# A nanobody against the ferredoxin subunit of toluene 1,2-dioxygenase

The target is the ferredoxin subunit of toluene 1,2-dioxygenase from Thermaceae, a type of protein that carries electrons to an oxygenase. The sequence used here may represent a single domain.

Target sequence: MWVPVARLEQFENGRLVVRVEGEKTPVLLLYTGEEVFAIADVCTHDKNPLSDGPLDLTPGAETIQCTRHGARFNLRTGKATLPAPRPVKVYPARLEDGQVWLEV

The binder is a nanobody (VHH) of 119 residues, numbered sequentially along the chain rather than by an antibody convention.

Starting design: QVQLQESGGGLVQAGGSLRLSCAASGTDVSSYLMGWYRQAPGKQREWVAGIDSDGSTNYADFVKGRFTISRDNAKNTVFLQMNSLKPEDTAVYYCNRVGVPVSEKPAPWGKGTQVTVSS

Backbone model:
């Protein structure tokens, strides 16, 4: 089910964290100027929010890094590096006329 | 303090129509993406329709052109016109803001308005 969750004008420095009805954790939205990524805003190692983490925007290999112990999460697949033991949830996202949609 | 009050529900036969109202106070419905949600017994609350600050509208796929969301900014009220009602539309209907940034305080859910569609 696709739901609207935000407009681009709400983003600050390409980032926005939103509450989505029915989701247990907030969703981190990331806009690169071309694409929107959406992941659960939780590091699977220590439950720290990912929202302040450094981005690597290497095309096809985009990641965000947890600021606590340095686990990286792939923005397309959710796959994690150590020390995180599990992937983070990734949401299909699309941008349409300035409106961000998530598949939940 | 934000308050949301839903009304207009009732018992209607399949194929019938209802118009729901959501009166807001403590917020301005024209400033945000406002939505209607519904919750059937034993199910999660699900998004039905939304109206954004610029007046653009969007609908869940199951609506299939049967519902229309609108608003009256002067009355600070959002509406849901429901046509061609089916028994599976039976639920409590709620309004609230859609996609609330974590930096902002969410509005409490109202009591909702019951819609019951008989065959």
């Amino acid at each position: 089910m696709w739901v609207p969750v935000a407009r681009l004008e709400q983003f600050e420095n390409g980032r926005l964290v939103v509450r989505v009805e029915g989701e247990k954790t907030p969703v981190l939205l990331l806009y690169t100027g071309e694409e929107v990524f959406a992941i659960a805003d939780v590091c699977t190692h220590d439950k720290n929010p990912l929202s302040d983490g450094p981005l690597d925007l290497t095309p096809g290999a985009e990641t965000i890094q947890c600021t606590r112990h340095g686990a990286r999460f792939n923005l397309r697949t959710g796959k994690a590096t150590l020390p995180a033991p599990r992937p983070v949830k990734v949401y299909p996202a699309r941008l349409e006329d300035g409106q961000v949609w998530l598949e939940v | 303090q934000v308050q949301l009050q839903e009304s207009g529900g009732g018992l209607v036969q399949a194929g019938g129509s209802l118009r729901l109202s959501c009166a807001a106070s403590g917020t301005d419905v024209s400033s945000y993406l406002m939505g209607w949600y519904r919750q059937a017994p034993g199910k999660q609350r699900e998004w039905v329709a939304g109206i954004d600050s610029d007046g653009s509208t969007n609908y869940a796929d199951f609506v299939k052109g049967r519902f229309t969301i609108s608003r009256d900014n002067a009355k600070n009220t959002v509406f849901l016109q429901m046509n061609s009602l089916k028994p599976e539309d039976t639920a409590v209907y709620y309004c609230n803001r859609v996609g609330v940034p974590v930096s902002e305080k969410p509005a409490p859910w109202g009591k909702g308005t019951q819609v019951t569609v008989s065959s």

The site on the target consists largely of strands: Met1 through Val5, Arg7, Leu16 through Val18, Gln99 and Trp101. Gln10 contributes from a helix, and Arg19, Glu21 and Pro26 from loops. In the starting design, the binder's CDR3 forms backbone hydrogen bonds with target Val17 and Arg19, while its framework residue Trp47 lies against target Met1, Val3, Pro4 and Trp101. The binder's Tyr37 and Trp109 meet target Glu21, and its Asp52 forms a salt bridge with target Arg7.

All structures and outcomes described here come from computation, with no affinity measured. Each variant carries one replacement and is compared with the parent, the best design up to that point.

## Arginine in place of Ser56

With arginine in place of Ser56 in CDR2, the nanobody is predicted to bind better. The serine has no persistent contact with the target, whereas the arginine comes close to target Arg7. Two positive charges would ordinarily repel, so this contact does not explain the gain. The variant becomes the parent, and Arg56 is carried forward.

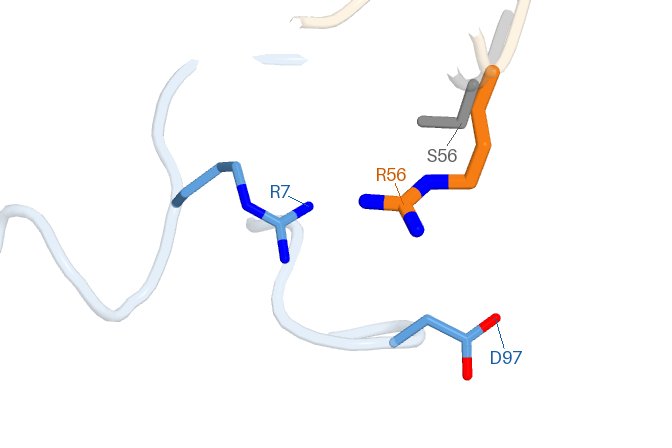
Arginine in place of Ser56 near target Arg7 and Asp97, with the old side chain in gray, the new one in orange and target residues in blue. Only one of the repeated predictions is pictured each time, with dashes for its possible hydrogen bonds; the text counts only contacts that most of the models share.

## Leucine in place of Val100

Leucine in place of Val100 in CDR3 is predicted to bind worse. Both residues make the same backbone-to-backbone hydrogen bond with target Arg19, but contacts lapse elsewhere: binder Arg45 with target Glu21, binder Phe62 with target Met1, and binder Pro101 with target Leu16. Valine branches at its beta carbon and favors an extended backbone, so it may hold the loop in a way that leucine does not.

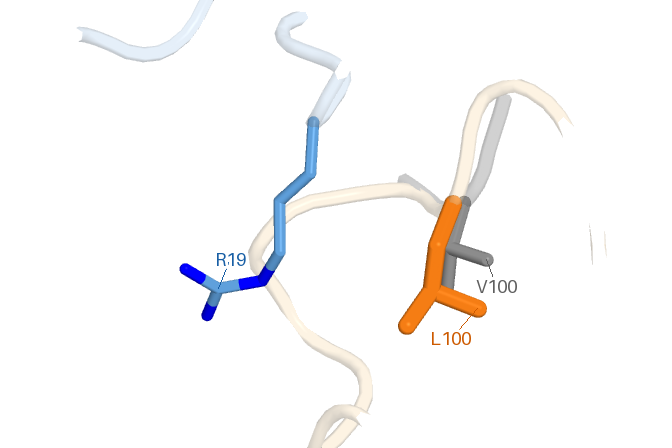
Leucine in place of Val100, beside target Arg19.

## Serine in place of Val100

Serine in place of Val100 also gives a variant predicted to bind worse than the parent. It retains the backbone bond and adds a hydrogen bond to target Arg19. The binder's Val102 gains contact with target Val18, while its Phe62 leaves target Met1. An exposed hydrogen bond competes with water and may be worth too little to offset the loss of valine's shape.

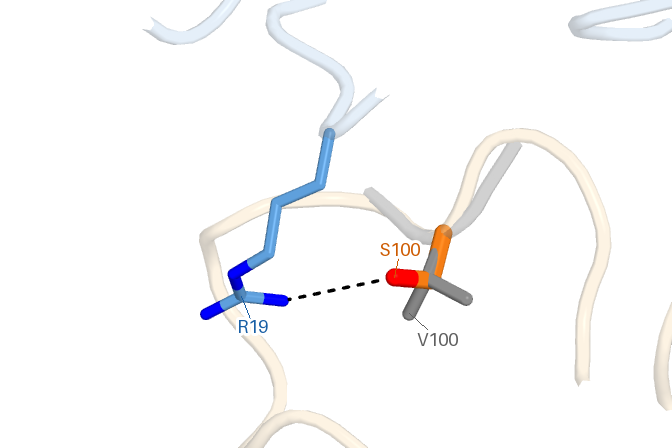
Serine in place of Val100, shown with target Arg19.

## Threonine in place of Val102

Predicted binding is essentially unchanged with threonine in place of Val102 in CDR3. Like valine, threonine pairs its backbone with that of target Val17 and rests against target Val17, Arg19 and Pro26. The two side chains are nearly the same shape, and exchanging a methyl group for a hydroxyl appears to be tolerated here. With no gain, the parent keeps its valine.

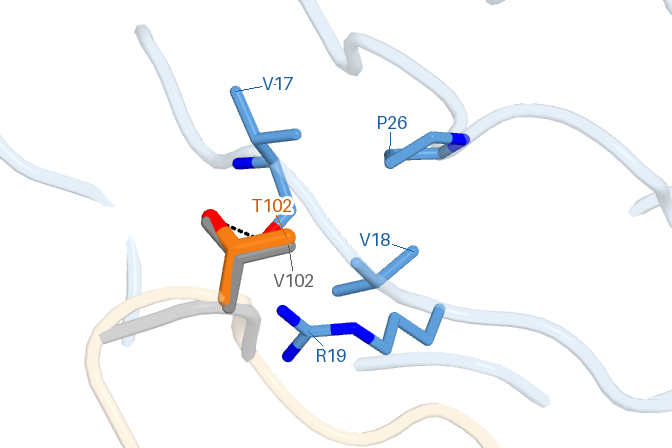
Threonine in place of Val102 among target Val17, Val18, Arg19 and Pro26.

## Phenylalanine in place of Val100

The variant with phenylalanine in place of Val100 is predicted to bind far worse. The backbone bond to target Arg19 survives and the new residue also leans against that arginine, but the nanobody shifts on the target. Binder Leu33 now meets target Val5, binder Arg56 presses against target Arg7, and the backbone of binder Val98 bonds with that of target Glu21. Meanwhile, the binder's Arg45, Phe62 and Val98 lose their hold on target Glu21, Met1 and Pro4, respectively. The ring seems to be accommodated only at the expense of the overall fit.

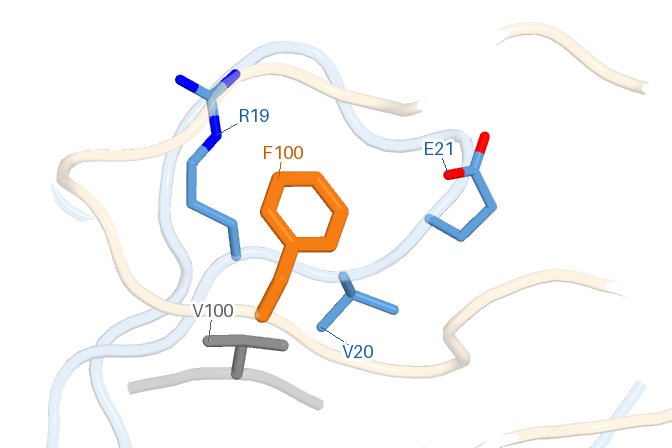
Phenylalanine in place of Val100, with target Arg19, Val20 and Glu21.

## Methionine in place of Val102

Methionine in place of Val102 is predicted to bind about as well as the parent. It preserves the backbone pairing with target Val17 and the contacts with target Val17, Arg19 and Pro26. A backbone hydrogen bond to Arg19 appears, while binder Pro101 loses touch with target Leu16. The position evidently has room for a longer, unbranched side chain but draws no benefit from it, and valine stays.

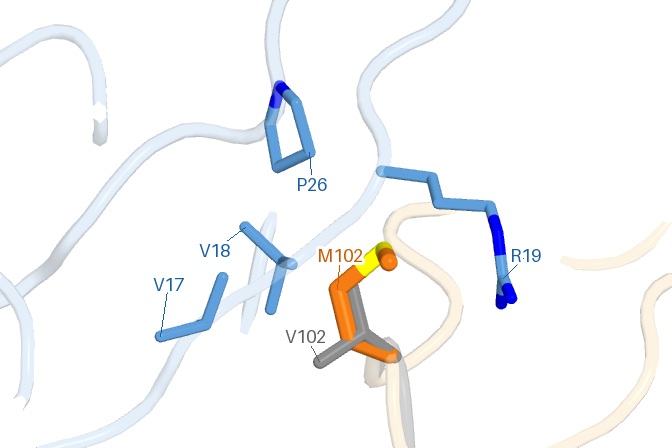
Methionine in place of Val102, alongside target Val17, Val18, Arg19 and Pro26.

## Aspartate in place of Val102

With aspartate in place of Val102, the variant is predicted to bind much worse. No reliable binding arrangement emerges, so the new contacts are unknown. A carboxylate might seem a natural partner for target Arg19, but valine also covers the nonpolar target residues Val17 and Pro26. Since threonine and methionine are both accepted, the likely difficulty is stripping water from a charged group against that surface.

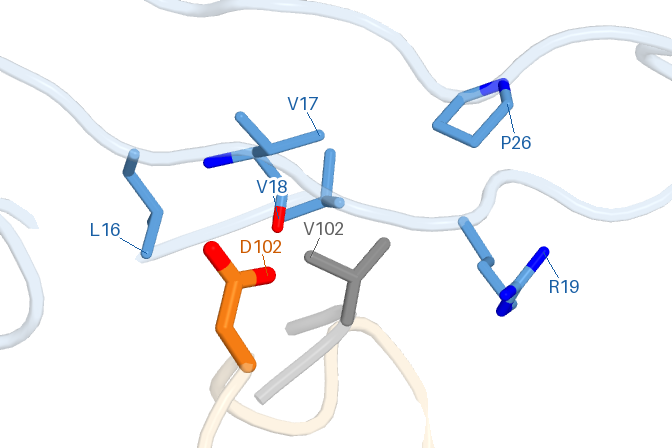
Aspartate in place of Val102, overlaid on the parent's pose with target Leu16, Val17, Val18, Arg19 and Pro26.

## Phenylalanine in place of Gly99

Phenylalanine in place of Gly99 in CDR3 yields a variant predicted to bind far worse. The glycine only grazes target Val5, Val18 and Arg19, and the variant cannot be placed on the target with confidence. Light contact need not mean spare room: glycine may let the loop pass close to the target, or adopt a backbone shape that other residues resist.

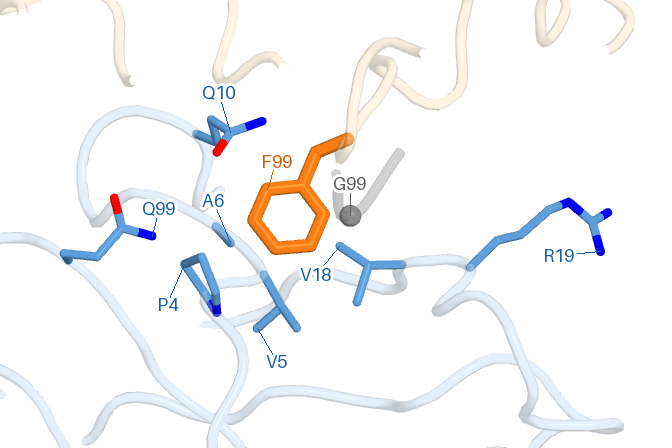
Phenylalanine in place of Gly99, overlaid on the parent's pose near target Pro4, Val5, Val18 and Arg19.

## Isoleucine in place of Pro101

The nanobody is predicted to bind much worse with isoleucine in place of Pro101 in CDR3. In the parent, the proline rests on target Leu16; with isoleucine, the modelled complex is too uncertain to interpret. Nonpolar character alone is apparently insufficient. Proline's ring restricts the backbone, which may align the neighboring binder residues Val100 and Val102 for hydrogen bonding.

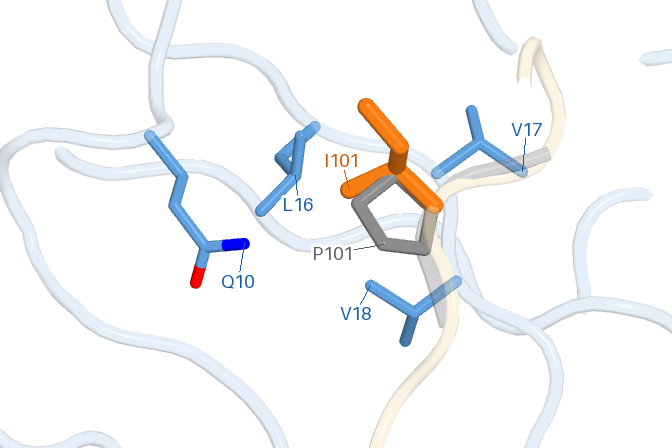
Isoleucine in place of Pro101, near target Gln10, Leu16, Val17 and Val18.

## Glycine in place of Pro101

Glycine in place of Pro101 is likewise predicted to bind far worse. It removes the ring that meets target Leu16, and again no dependable pose is found. Because both a bulkier residue and a smaller one fare badly, crowding is an unlikely common cause. Loss of proline's backbone constraint would account for both.

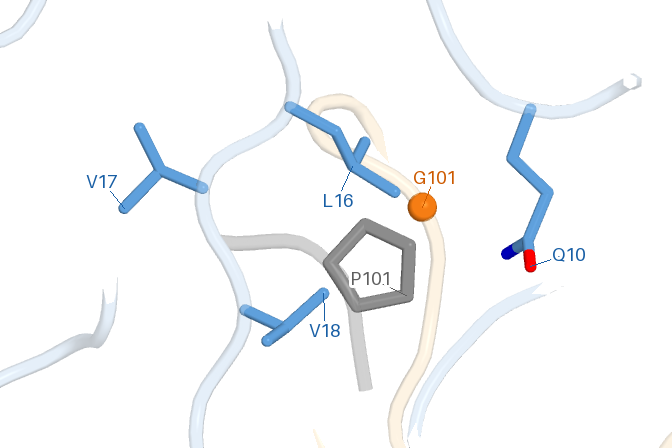
Glycine in place of Pro101, overlaid on the parent's pose with target Gln10, Leu16, Val17 and Val18.

## Phenylalanine in place of Val98

A large drop in predicted binding follows from phenylalanine in place of Val98 in CDR3. Valine sits against target Pro4, which the binder's Leu33 and Trp47 also contact. The variant's position on the target is unresolved, but a plausible reading is that this shared space cannot accept an aromatic ring.

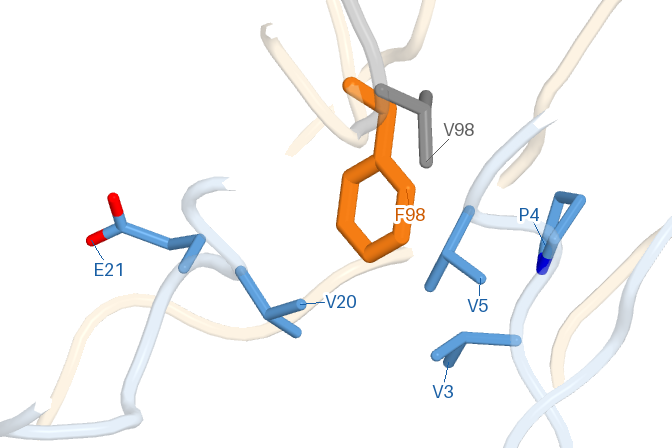
Phenylalanine in place of Val98, with target Val3, Pro4, Val5, Val20 and Glu21.

## Serine in place of Asp52

With serine in place of Asp52 in CDR2, the design is predicted to bind far worse. The aspartate, salt-bridged to target Arg7 in the starting design, only brushes target Arg7 and Gln99 in the present parent. The variant gives no trustworthy pose, and such faint contacts do not explain so large a loss. One possibility is that the negative charge eases the approach of binder Arg56 to target Arg7.

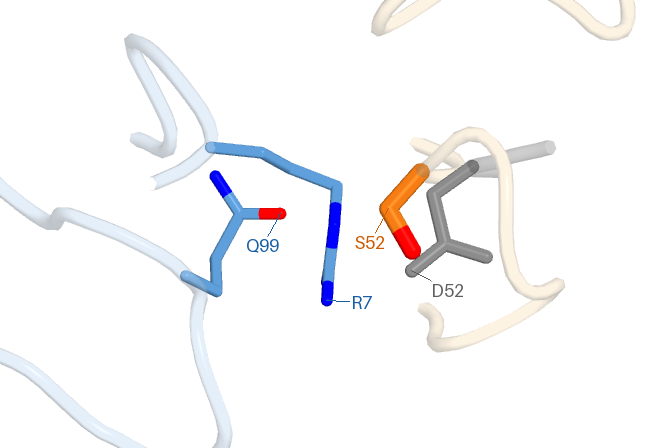
Serine in place of Asp52, near target Arg7 and Gln99.

## Valine in place of Leu33

Valine in place of Leu33 in CDR1 is predicted to bind worse. Both side chains touch target Pro4, although the variant loses the contact between binder Phe62 and target Met1. The shorter valine may fill the space beside Pro4 less completely, so the parent retains leucine.

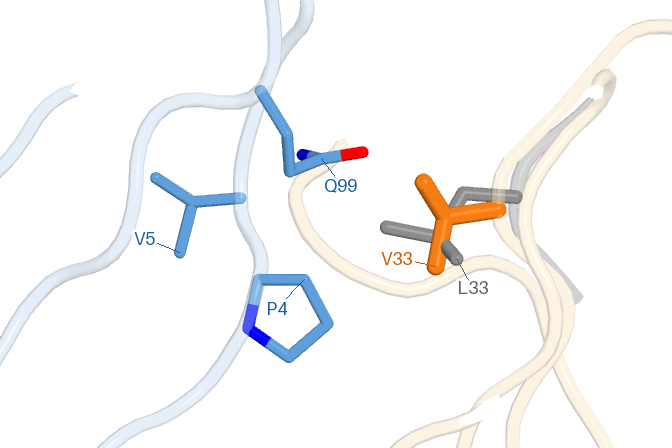
Valine in place of Leu33, with target Pro4, Val5 and Gln99.

## Glutamine in place of Val100

The variant carrying glutamine in place of Val100 is predicted to bind worse. The backbone bond to target Arg19 persists, and binder Val102 gains contact with target Val18, so the contacts reveal no obvious defect. Leucine, serine, phenylalanine and glutamine differ widely in size and polarity, yet all lack beta branching. This supports the inference that valine helps shape the loop.

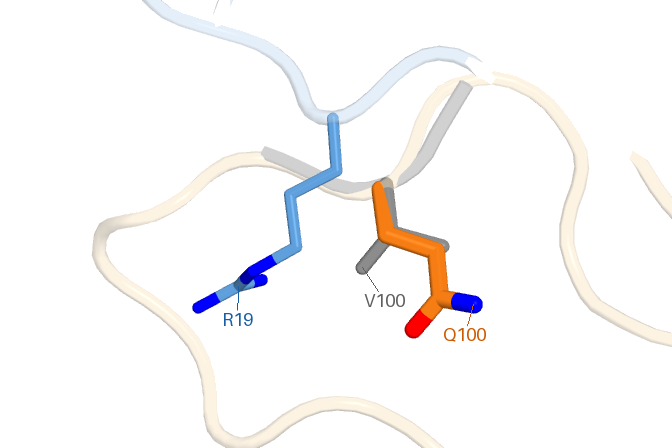
Glutamine in place of Val100, next to target Arg19.

## Arginine in place of Gly99

Arginine in place of Gly99 is predicted to bind much worse. Where glycine skims target Val5, Val18 and Arg19, arginine leaves the complex without a well-defined arrangement. Charge repulsion from Arg19 could contribute, but neutral phenylalanine is also poorly tolerated. Limited space or a need for glycine's backbone freedom fits both results.

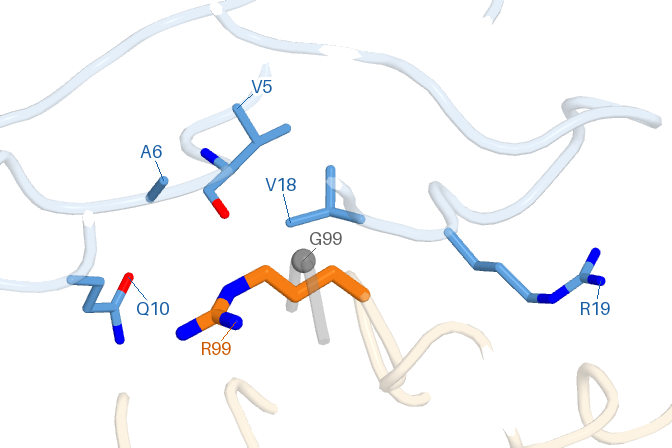
Arginine in place of Gly99, among target Val5, Ala6, Gln10, Val18 and Arg19.

## Leucine in place of Asn58

With leucine in place of Asn58 in CDR2, the nanobody is predicted to bind far better. Asparagine contacts target Trp101 alone, whereas leucine also reaches target Pro4 and Gln99. Exchanging a polar amide for a hydrocarbon of similar size probably suits the proline and tryptophan rings, extending the nonpolar patch that binder Trp47 already covers.

Elsewhere, binder Glu46 meets target Met1 as binder Phe62 leaves it, and binder Pro101 loses contact with target Leu16. Those lost contacts therefore appear dispensable, which cautions against blaming them for earlier declines. This variant becomes the parent, carrying Arg56 and Leu58.

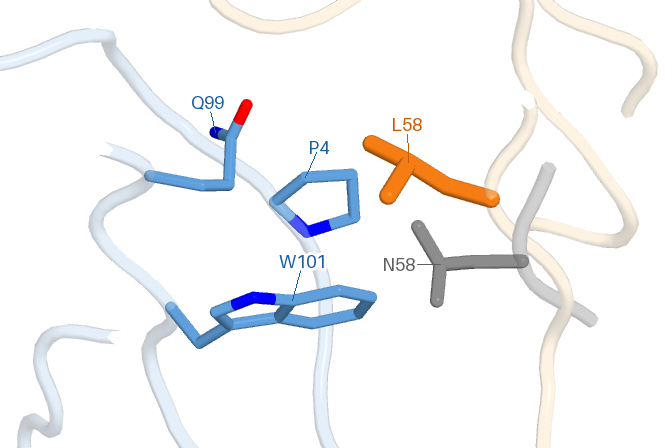
Leucine in place of Asn58, with target Pro4, Gln99 and Trp101.

## Arginine in place of Leu33

Relative to the new parent, arginine in place of Leu33 is predicted to bind far worse. Leucine lies against target Pro4, while the arginine variant has no credible modelled placement. A long, charged side chain is probably a poor match for this nonpolar surface. Together with the valine result, this suggests that both size and hydrophobicity matter, and leucine is kept.

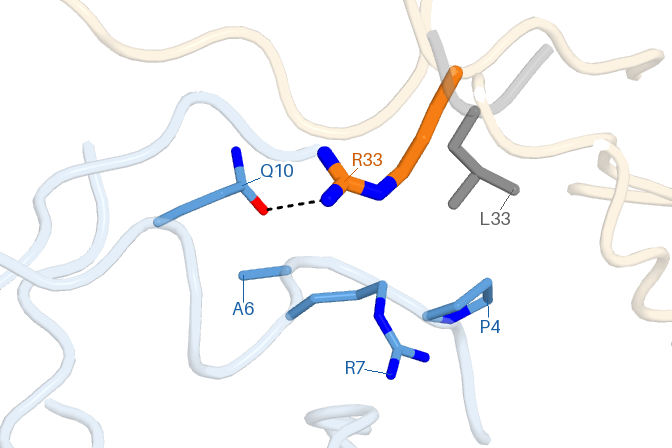
Arginine in place of Leu33, near target Pro4, Ala6, Arg7 and Gln10.

## The resulting design

The best design has arginine in place of Ser56 and leucine in place of Asn58. It is predicted to bind far better than the starting nanobody, and its interface is modelled with confidence.

Final design: QVQLQESGGGLVQAGGSLRLSCAASGTDVSSYLMGWYRQAPGKQREWVAGIDSDGRTLYADFVKGRFTISRDNAKNTVFLQMNSLKPEDTAVYYCNRVGVPVSEKPAPWGKGTQVTVSS

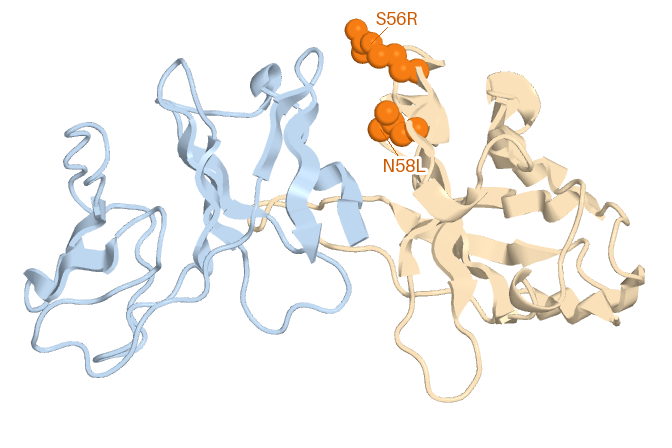
The whole final complex, with the target in pale blue, the binder in pale orange and the side chains that differ from the start as orange spheres.

## What the target asks of a binder

The predictions favor close nonpolar packing around target Pro4 and Trp101. On the binder, this means leucine at positions 33 and 58 and a compact valine at 98, alongside Trp47. Trp47 is never varied, nor are the binder's Tyr37 and Trp109 against target Glu21, so their roles rest on contacts alone.

Along target Val17 to Arg19, the predictions favor a CDR3 shaped for backbone hydrogen bonding, with Gly99, Val100 and Pro101 preserved. Binder position 102 is more permissive, accepting the uncharged valine, threonine or methionine. Near target Arg7, the favored binder residues are Asp52 and Arg56, although the contacts do not establish why.

The changes to avoid in the binder, by these predictions, are added bulk at 98 or 99, loss of Val100 or Pro101, a shorter or positively charged side chain at 33, a negative charge at 102, and removal of the carboxylate at 52.